Student: The target is an anti-anti-sigma factor from Cohnella, possibly one domain of it: MKCDIRREDGTVTVVLSGRIGVAEAVELRHRLFPELTAGILGVLLRMDEVADLDSSGLGLLLALRNLSADIGATFEIKNAGAWLGPKLGAVGLASR

The starting binder is this nanobody: QVQLQESGGGLVQAGGSLRLSCTTSGFTFSNPKDSWFRQAPGEEREFVGAIFLRDGSEDYADSVKGRFTISRDNAKNTFYLQMNSLKTEDTAVYYCARTALPKGFPNYLVWGQGTQVTVSS

The predicted pose of the binder on its target:
């Protein structure tokens, strides 16, 4: 699993790749949650290189959306592939 | 559509004070926070401070803590940035920003047009 984090104009862009299971979700929480401070206006996840995502990974995405809402930031997932889009939709997460 | 308009920028001497206003228009059901950012020439836009609707808590960039204060006047649909003890390093275009959370719609980010603040030595 790889995670690249960039910040520009109050937007945090996170590029995720590989498999996201239990251990990866814990690691991502520790790396990402400190980046989501009052100065953040938007969170953008790019997931086109994510190869696998289980329920722990979905739980992380929901937690990120909830934290984004708490700090008043937009939350968006881009480039979910054909296999991932339905999983996101099933838990109320949209991708574009 | 939510719209934001800054005012109150200008030229001020170092050590002086200035108050910026951000007048909001358009309707939304929720606005979780109001924010100020600034951009100096050749630099990226940087966070200055924010005030949260829920509890009125405030957060500021380290470079402005103790000198700048955000406040709101909901009756006037306006929020403010009071800038005290200004330094030449505070010279920038100042932007207000708001995340709009309309009920039943995706949230979106709104920026104002910017107002110039110039601090001379």
């Amino acid at each position: 699993m790889k995670c690249d984090i960039r910040r520009e104009d109050g937007t945090v862009t996170v590029v995720l790749s590989g498999r996201i299971g239990v251990a990866e979700a814990v690691e991502l929480r520790h790396r990402l949650f400190p980046e989501l401070t009052a100065g953040i206006l938007g969170v953008l996840l790019r997931m086109d290189e994510v190869a696998d995502l289980d329920s722990s990974g979905l739980g992380l995405l929901l937690a990120l959306r909830n934290l984004s809402a708490d700090i008043g930031a937009t939350f968006e997932i881009k480039n979910a592939g054909a296999w991932l889009g339905p999983k996101l939709g099933a838990v109320g997460l949209a991708s574009r | 559509q939510v719209q934001l308009q800054e005012s109150g920028g200008g030229l001020v001497q170092a050590g002086g004070s200035l108050r910026l206003s951000c007048t909001t228009s358009g309707f939304t059901f929720s606005n979780p926070k109001d924010s100020w950012f600034r951009q100096a020439p050749g630099e990226e836009r940087e966070f200055v401070g924010a005030i949260f609707l829920r509890d009125g808590s405030e957060d500021y960039a380290d470079s402005v803590k103790g000198r700048f204060t955000i406040s709101r006047d909901n009756a006037k649909n306006t929020f403010y940035l009071q800038m005290n003890s200004l330094k030449t390093e505070d010279t920038a275009v100042y932007y207000c920003a708001r995340t709009a959370l309309p009920k039943g719609f995706p949230n979106y980010l709104v920026w104002g047009q910017g107002t110039q603040v110039t601090v001379s030595s």

How does it sit?

Tutor: All structures and binding changes here are computed predictions, not observations. Numbering runs sequentially along each chain, without an antibody scheme.

In CDR1, binder K33 hydrogen-bonds to the backbone of target A38, I40 and I71. In CDR2, F52 rests against target A38 and I71, while in CDR3, T99 hydrogen-bonds to the backbone of target G72. Binder F37, L109 and W111 gather around target L41. Framework R45 forms a salt bridge with target D9.

Student: What does T to L at position 99 do?

Tutor: It is predicted to be very harmful. Threonine lies against target G72 and bonds to its backbone, whereas this mutant cannot be placed reliably. Leucine may reach too far for a spot so close to the target's loop.

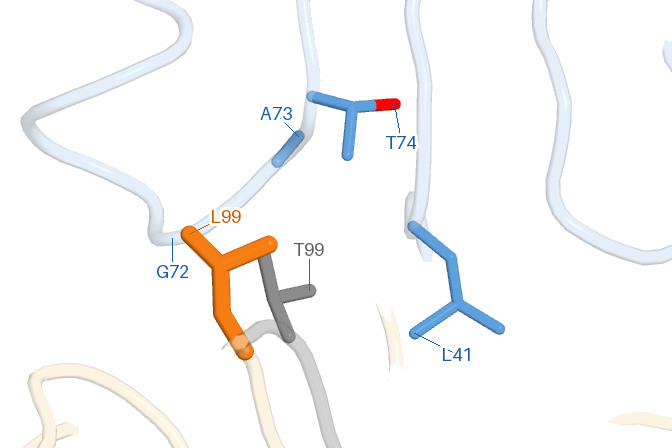
T to L at position 99, with the old side chain gray, the new one orange, and target L41, G72, A73 and T74 blue. Only one of the repeated predictions is pictured each time, with dashes for its possible hydrogen bonds; only those that persist from model to model count as bonds in the text.

Student: How about K to Y at position 33 with D to S at position 59?

Tutor: The pair is predicted to be strongly harmful, leaving no dependable pose. It removes the lysine that bonds to the target backbone and the CDR2 aspartate that touches target A38. This mutant cannot separate their effects.

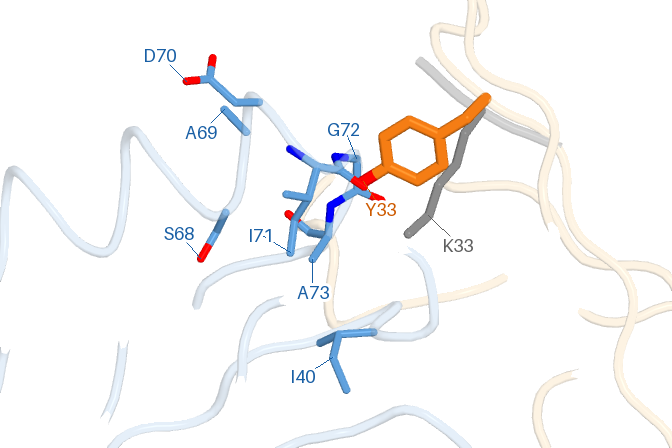
K to Y at position 33, laid onto the reference pose near target I40, I71 and G72.

Student: And F to T at position 52 with L to Y at position 109?

Tutor: Together they are predicted to be very harmful, and the binding arrangement becomes uncertain. Threonine offers target A38 and I71 less nonpolar surface, while tyrosine might crowd target L41. Either could be responsible.

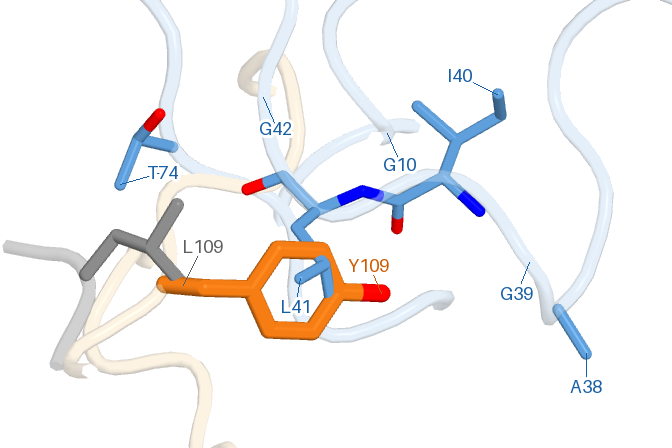
L to Y at position 109, overlaid on the reference pose beside target L41, G42 and T74.

Student: What about K to E at position 33?

Tutor: Reversing the charge is predicted to be severely harmful. Lysine can donate hydrogen bonds to backbone carbonyls at target A38, I40 and I71. Glutamate cannot, which may be why no convincing pose emerges.

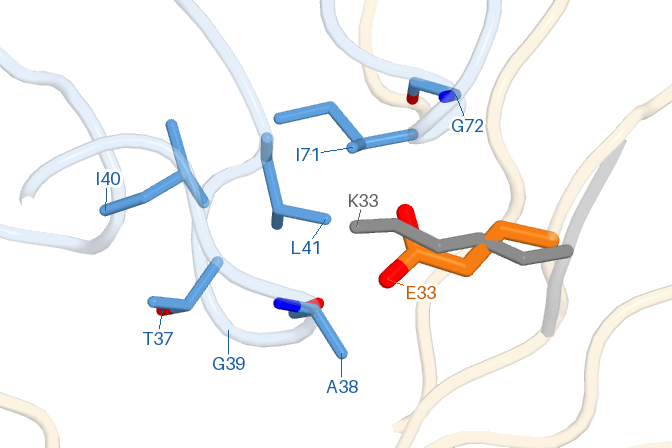
K to E at position 33, laid onto the reference pose among target A38, I40 and I71.

Student: What happens with N to Y at position 107?

Tutor: That is predicted to be harmless, with no real gain. Both side chains at this CDR3 site lean on target T74, so the ring finds no new partner. Binder R45 adds contact with target D9, but the reference stays.

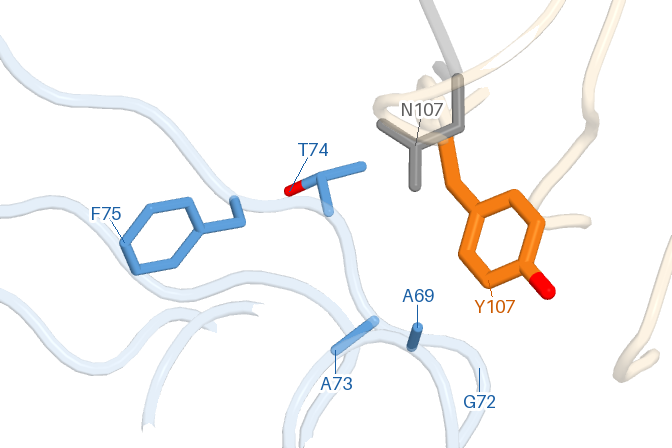
N to Y at position 107, near target A73, T74 and F75.

Student: And F to E at position 52?

Tutor: A strongly harmful effect is predicted. The ring covers target A38 and I71, and with glutamate the placement is unreliable. A charge probably suits that nonpolar patch poorly.

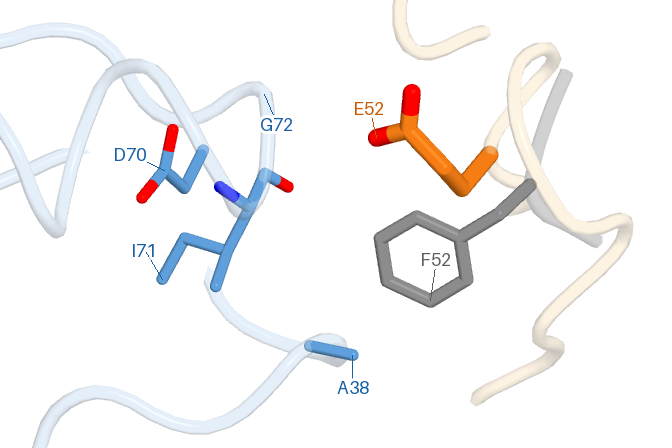
F to E at position 52, with target A38, D70, I71 and G72.

Student: How does K to Q at position 33 fare?

Tutor: It is predicted to be very harmful, with no trustworthy pose. Glutamine can donate hydrogen bonds but is shorter and neutral, so bridging the target backbone seems to need lysine's reach, charge or both.

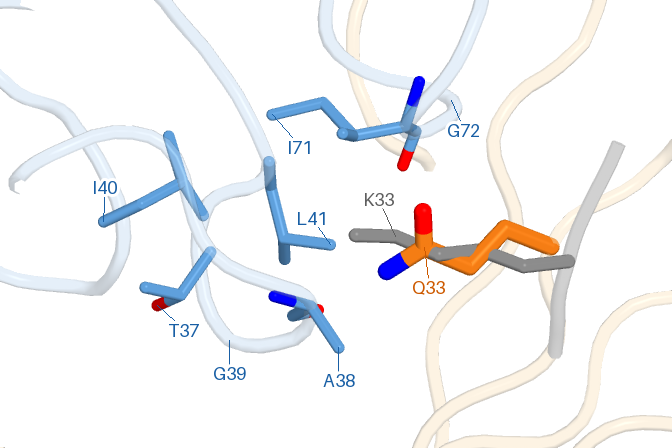
K to Q at position 33, overlaid on the reference pose near target A38, I40 and I71.

Student: What about S to M at position 35?

Tutor: This edit is predicted to be highly harmful. The CDR1 serine only grazes target L41, and the mutant has no clear placement. Methionine may overfill a space where other binder side chains already meet that leucine.

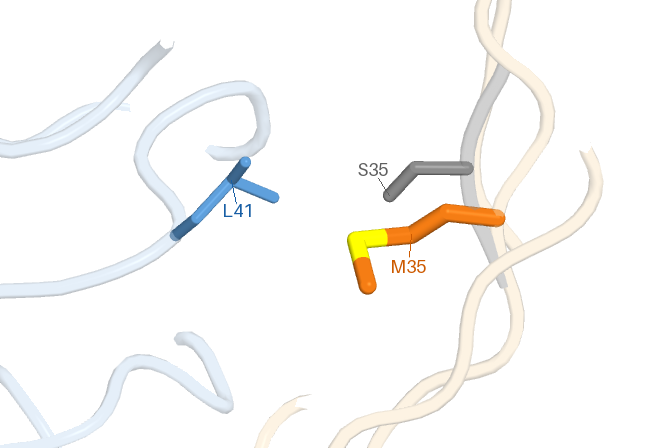
S to M at position 35, beside target L41.

Student: Suppose T to L at position 99 comes with N to Q at position 107?

Tutor: The combination is predicted to be harmful. The original residues touch target G72 and T74, but the mutant's contacts are uncertain. The setback is smaller than with leucine alone, so glutamine may compensate partly, for reasons the contacts don't reveal.

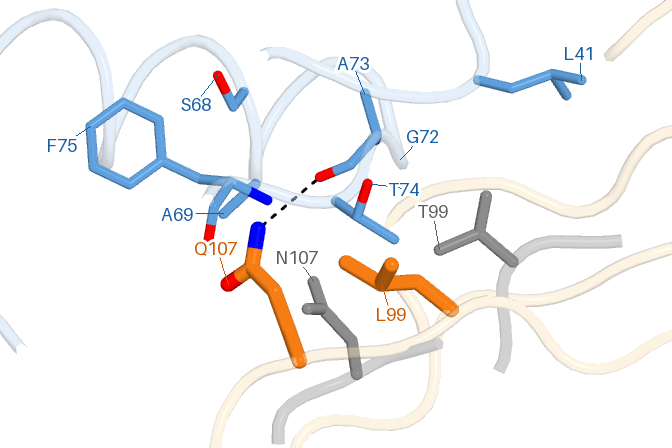
T to L at position 99 and N to Q at position 107, near target L41, G72 and T74.

Student: And T to V at position 99?

Tutor: Valine is predicted to be helpful. It trades the hydrogen bond to target G72 for packing against target L41 and T74. Binder R45 also gains packing and a backbone hydrogen bond with target D9. Unlike leucine, valine keeps threonine's compact, branched shape, so it plausibly adds nonpolar contact without crowding. This mutant becomes the reference.

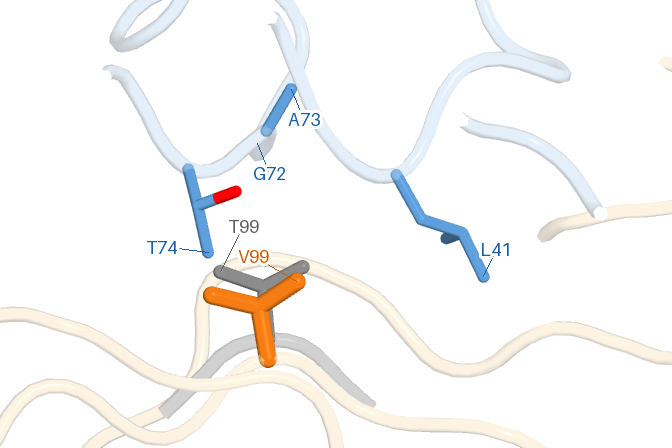
T to V at position 99, with target L41, G72, A73 and T74.

Student: What does L to Y at position 101 do?

Tutor: It is predicted to be helpful, and joins V99 in the reference. Leucine at this CDR3 site has no lasting target contact, while tyrosine brushes target A69, G72 and A73. Binder V99 also gains contact with target A73. With such light touches, the benefit may be indirect, through how the loop settles.

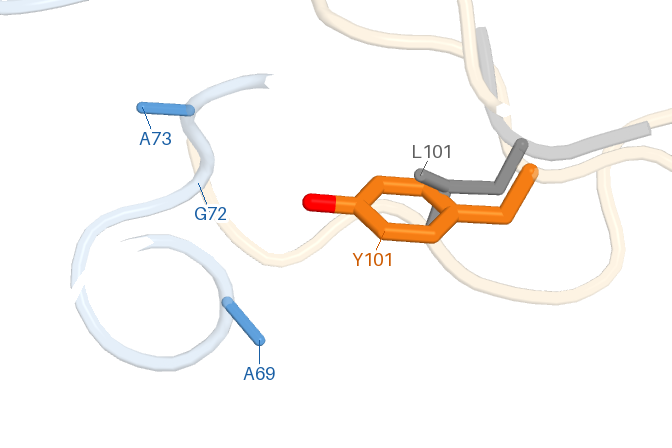
L to Y at position 101, near target A69, G72 and A73.

Student: How about N to I at position 107?

Tutor: That one is predicted to be very harmful. Isoleucine presses against target T74, which asparagine now only skims, but binder R45 loses its backbone hydrogen bond to target D9. Since tyrosine is tolerated in the starting design, bulk alone is an unlikely cause. Branching near the backbone might shift the loop.

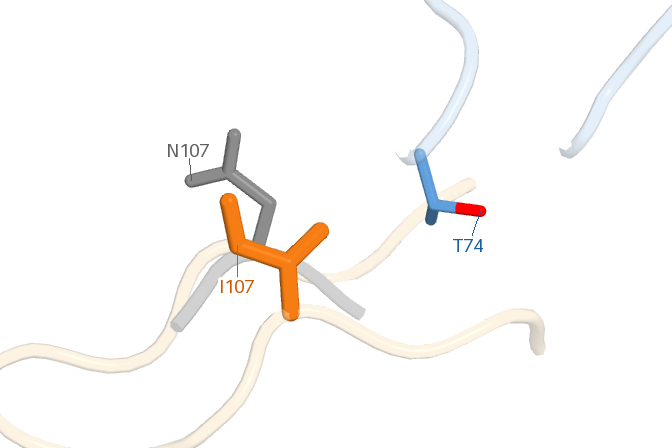
N to I at position 107, beside target T74.

Student: And K to V at position 33?

Tutor: The prediction is severely harmful, without a reliable pose. Short, nonpolar valine cannot replace lysine's hydrogen bonds to target A38, I40 and I71, which probably anchor the binder.

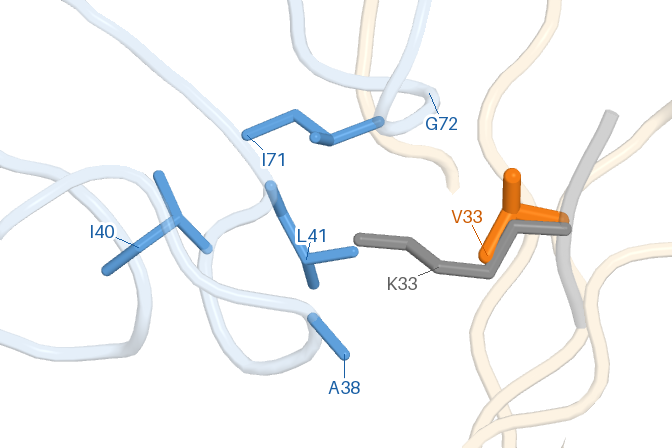
K to V at position 33, laid onto the reference pose among target A38, I40 and I71.

Student: What about F to W at position 52 with L to I at position 109?

Tutor: Together they are predicted to be helpful, and both enter the reference. The partners are unchanged: binder W52 meets target A38 and I71, and binder I109 meets target L41. A broader ring or a reshaped aliphatic chain may fit more snugly, but neither edit can be credited alone.

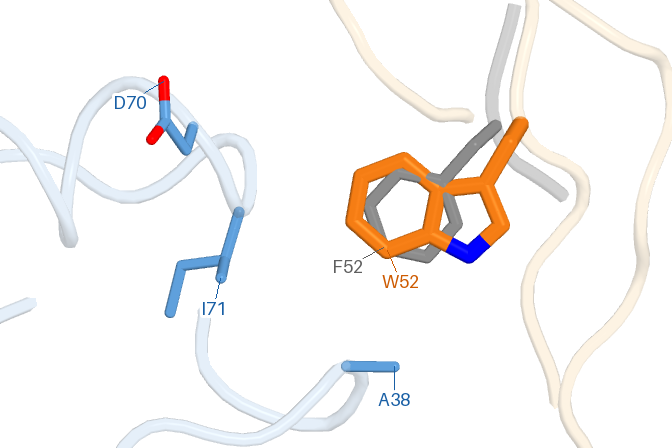
F to W at position 52, with target A38, D70 and I71.

Student: What happens with Y to T at position 101?

Tutor: It is predicted to be harmless, and the reference keeps tyrosine. The faint contacts with target G72 and A73 vanish. Binder W52 trades target A38 for G72, while binder K33 and V99 lose packing against target I71 and A73, respectively. The ring thus seems dispensable here. Perhaps this site simply prefers something more polar than leucine.

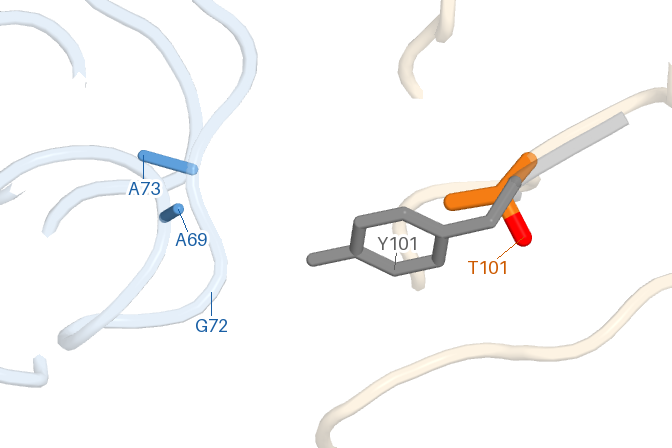
Y to T at position 101, near target A69, G72 and A73.

Student: And K to P at position 103?

Tutor: The predicted effect is neutral, so the edit is not kept. Neither residue holds a contact with the target, and this part of CDR3 apparently tolerates proline's rigidity.

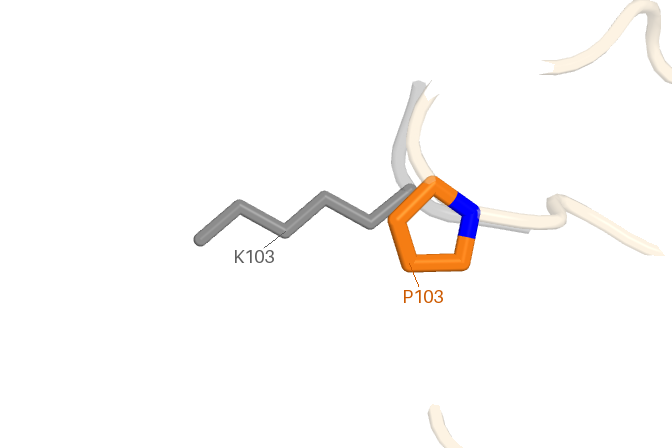
K to P at position 103, with no target residue close enough to draw.

Student: Which design comes out best?

Tutor: The one carrying W52, V99, Y101 and I109, which has a confidently modelled interface and is predicted to be far better than the start: QVQLQESGGGLVQAGGSLRLSCTTSGFTFSNPKDSWFRQAPGEEREFVGAIWLRDGSEDYADSVKGRFTISRDNAKNTFYLQMNSLKTEDTAVYYCARVAYPKGFPNYIVWGQGTQVTVSS

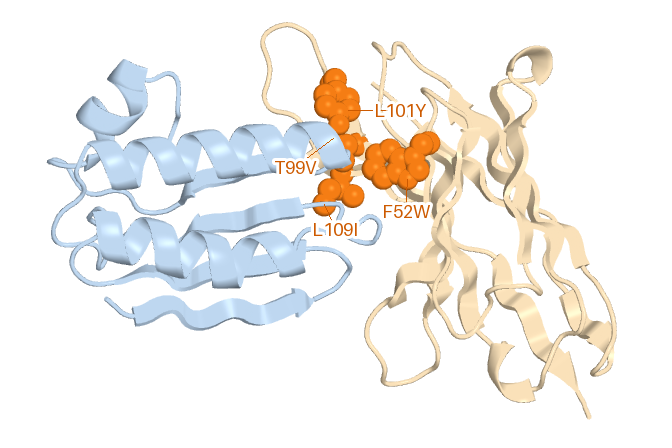
The whole final complex, with the target pale blue, the binder pale orange and the changed side chains as orange spheres.

Student: What does this target want from a binder?

Tutor: The predictions favor lysine at binder position 33, bridging the backbone at target A38, I40 and I71. They favor an aromatic ring at 52 over target A38 and I71, and compact valine at 99 against target A73 and T74. Target L41 is met by nonpolar binder F37, I109 and W111. Binder R45 pairs with target D9, and binder F47 covers target A38 and G39, though no edit tests these framework residues.

Binder positions 101 and 103 allow some variety. The predictions argue against replacing K33, and against glutamate at 52, methionine at 35, leucine at 99 or isoleucine at 107. Overall, they favor preserving the lysine anchor and making modest changes of shape in the nonpolar contacts around it.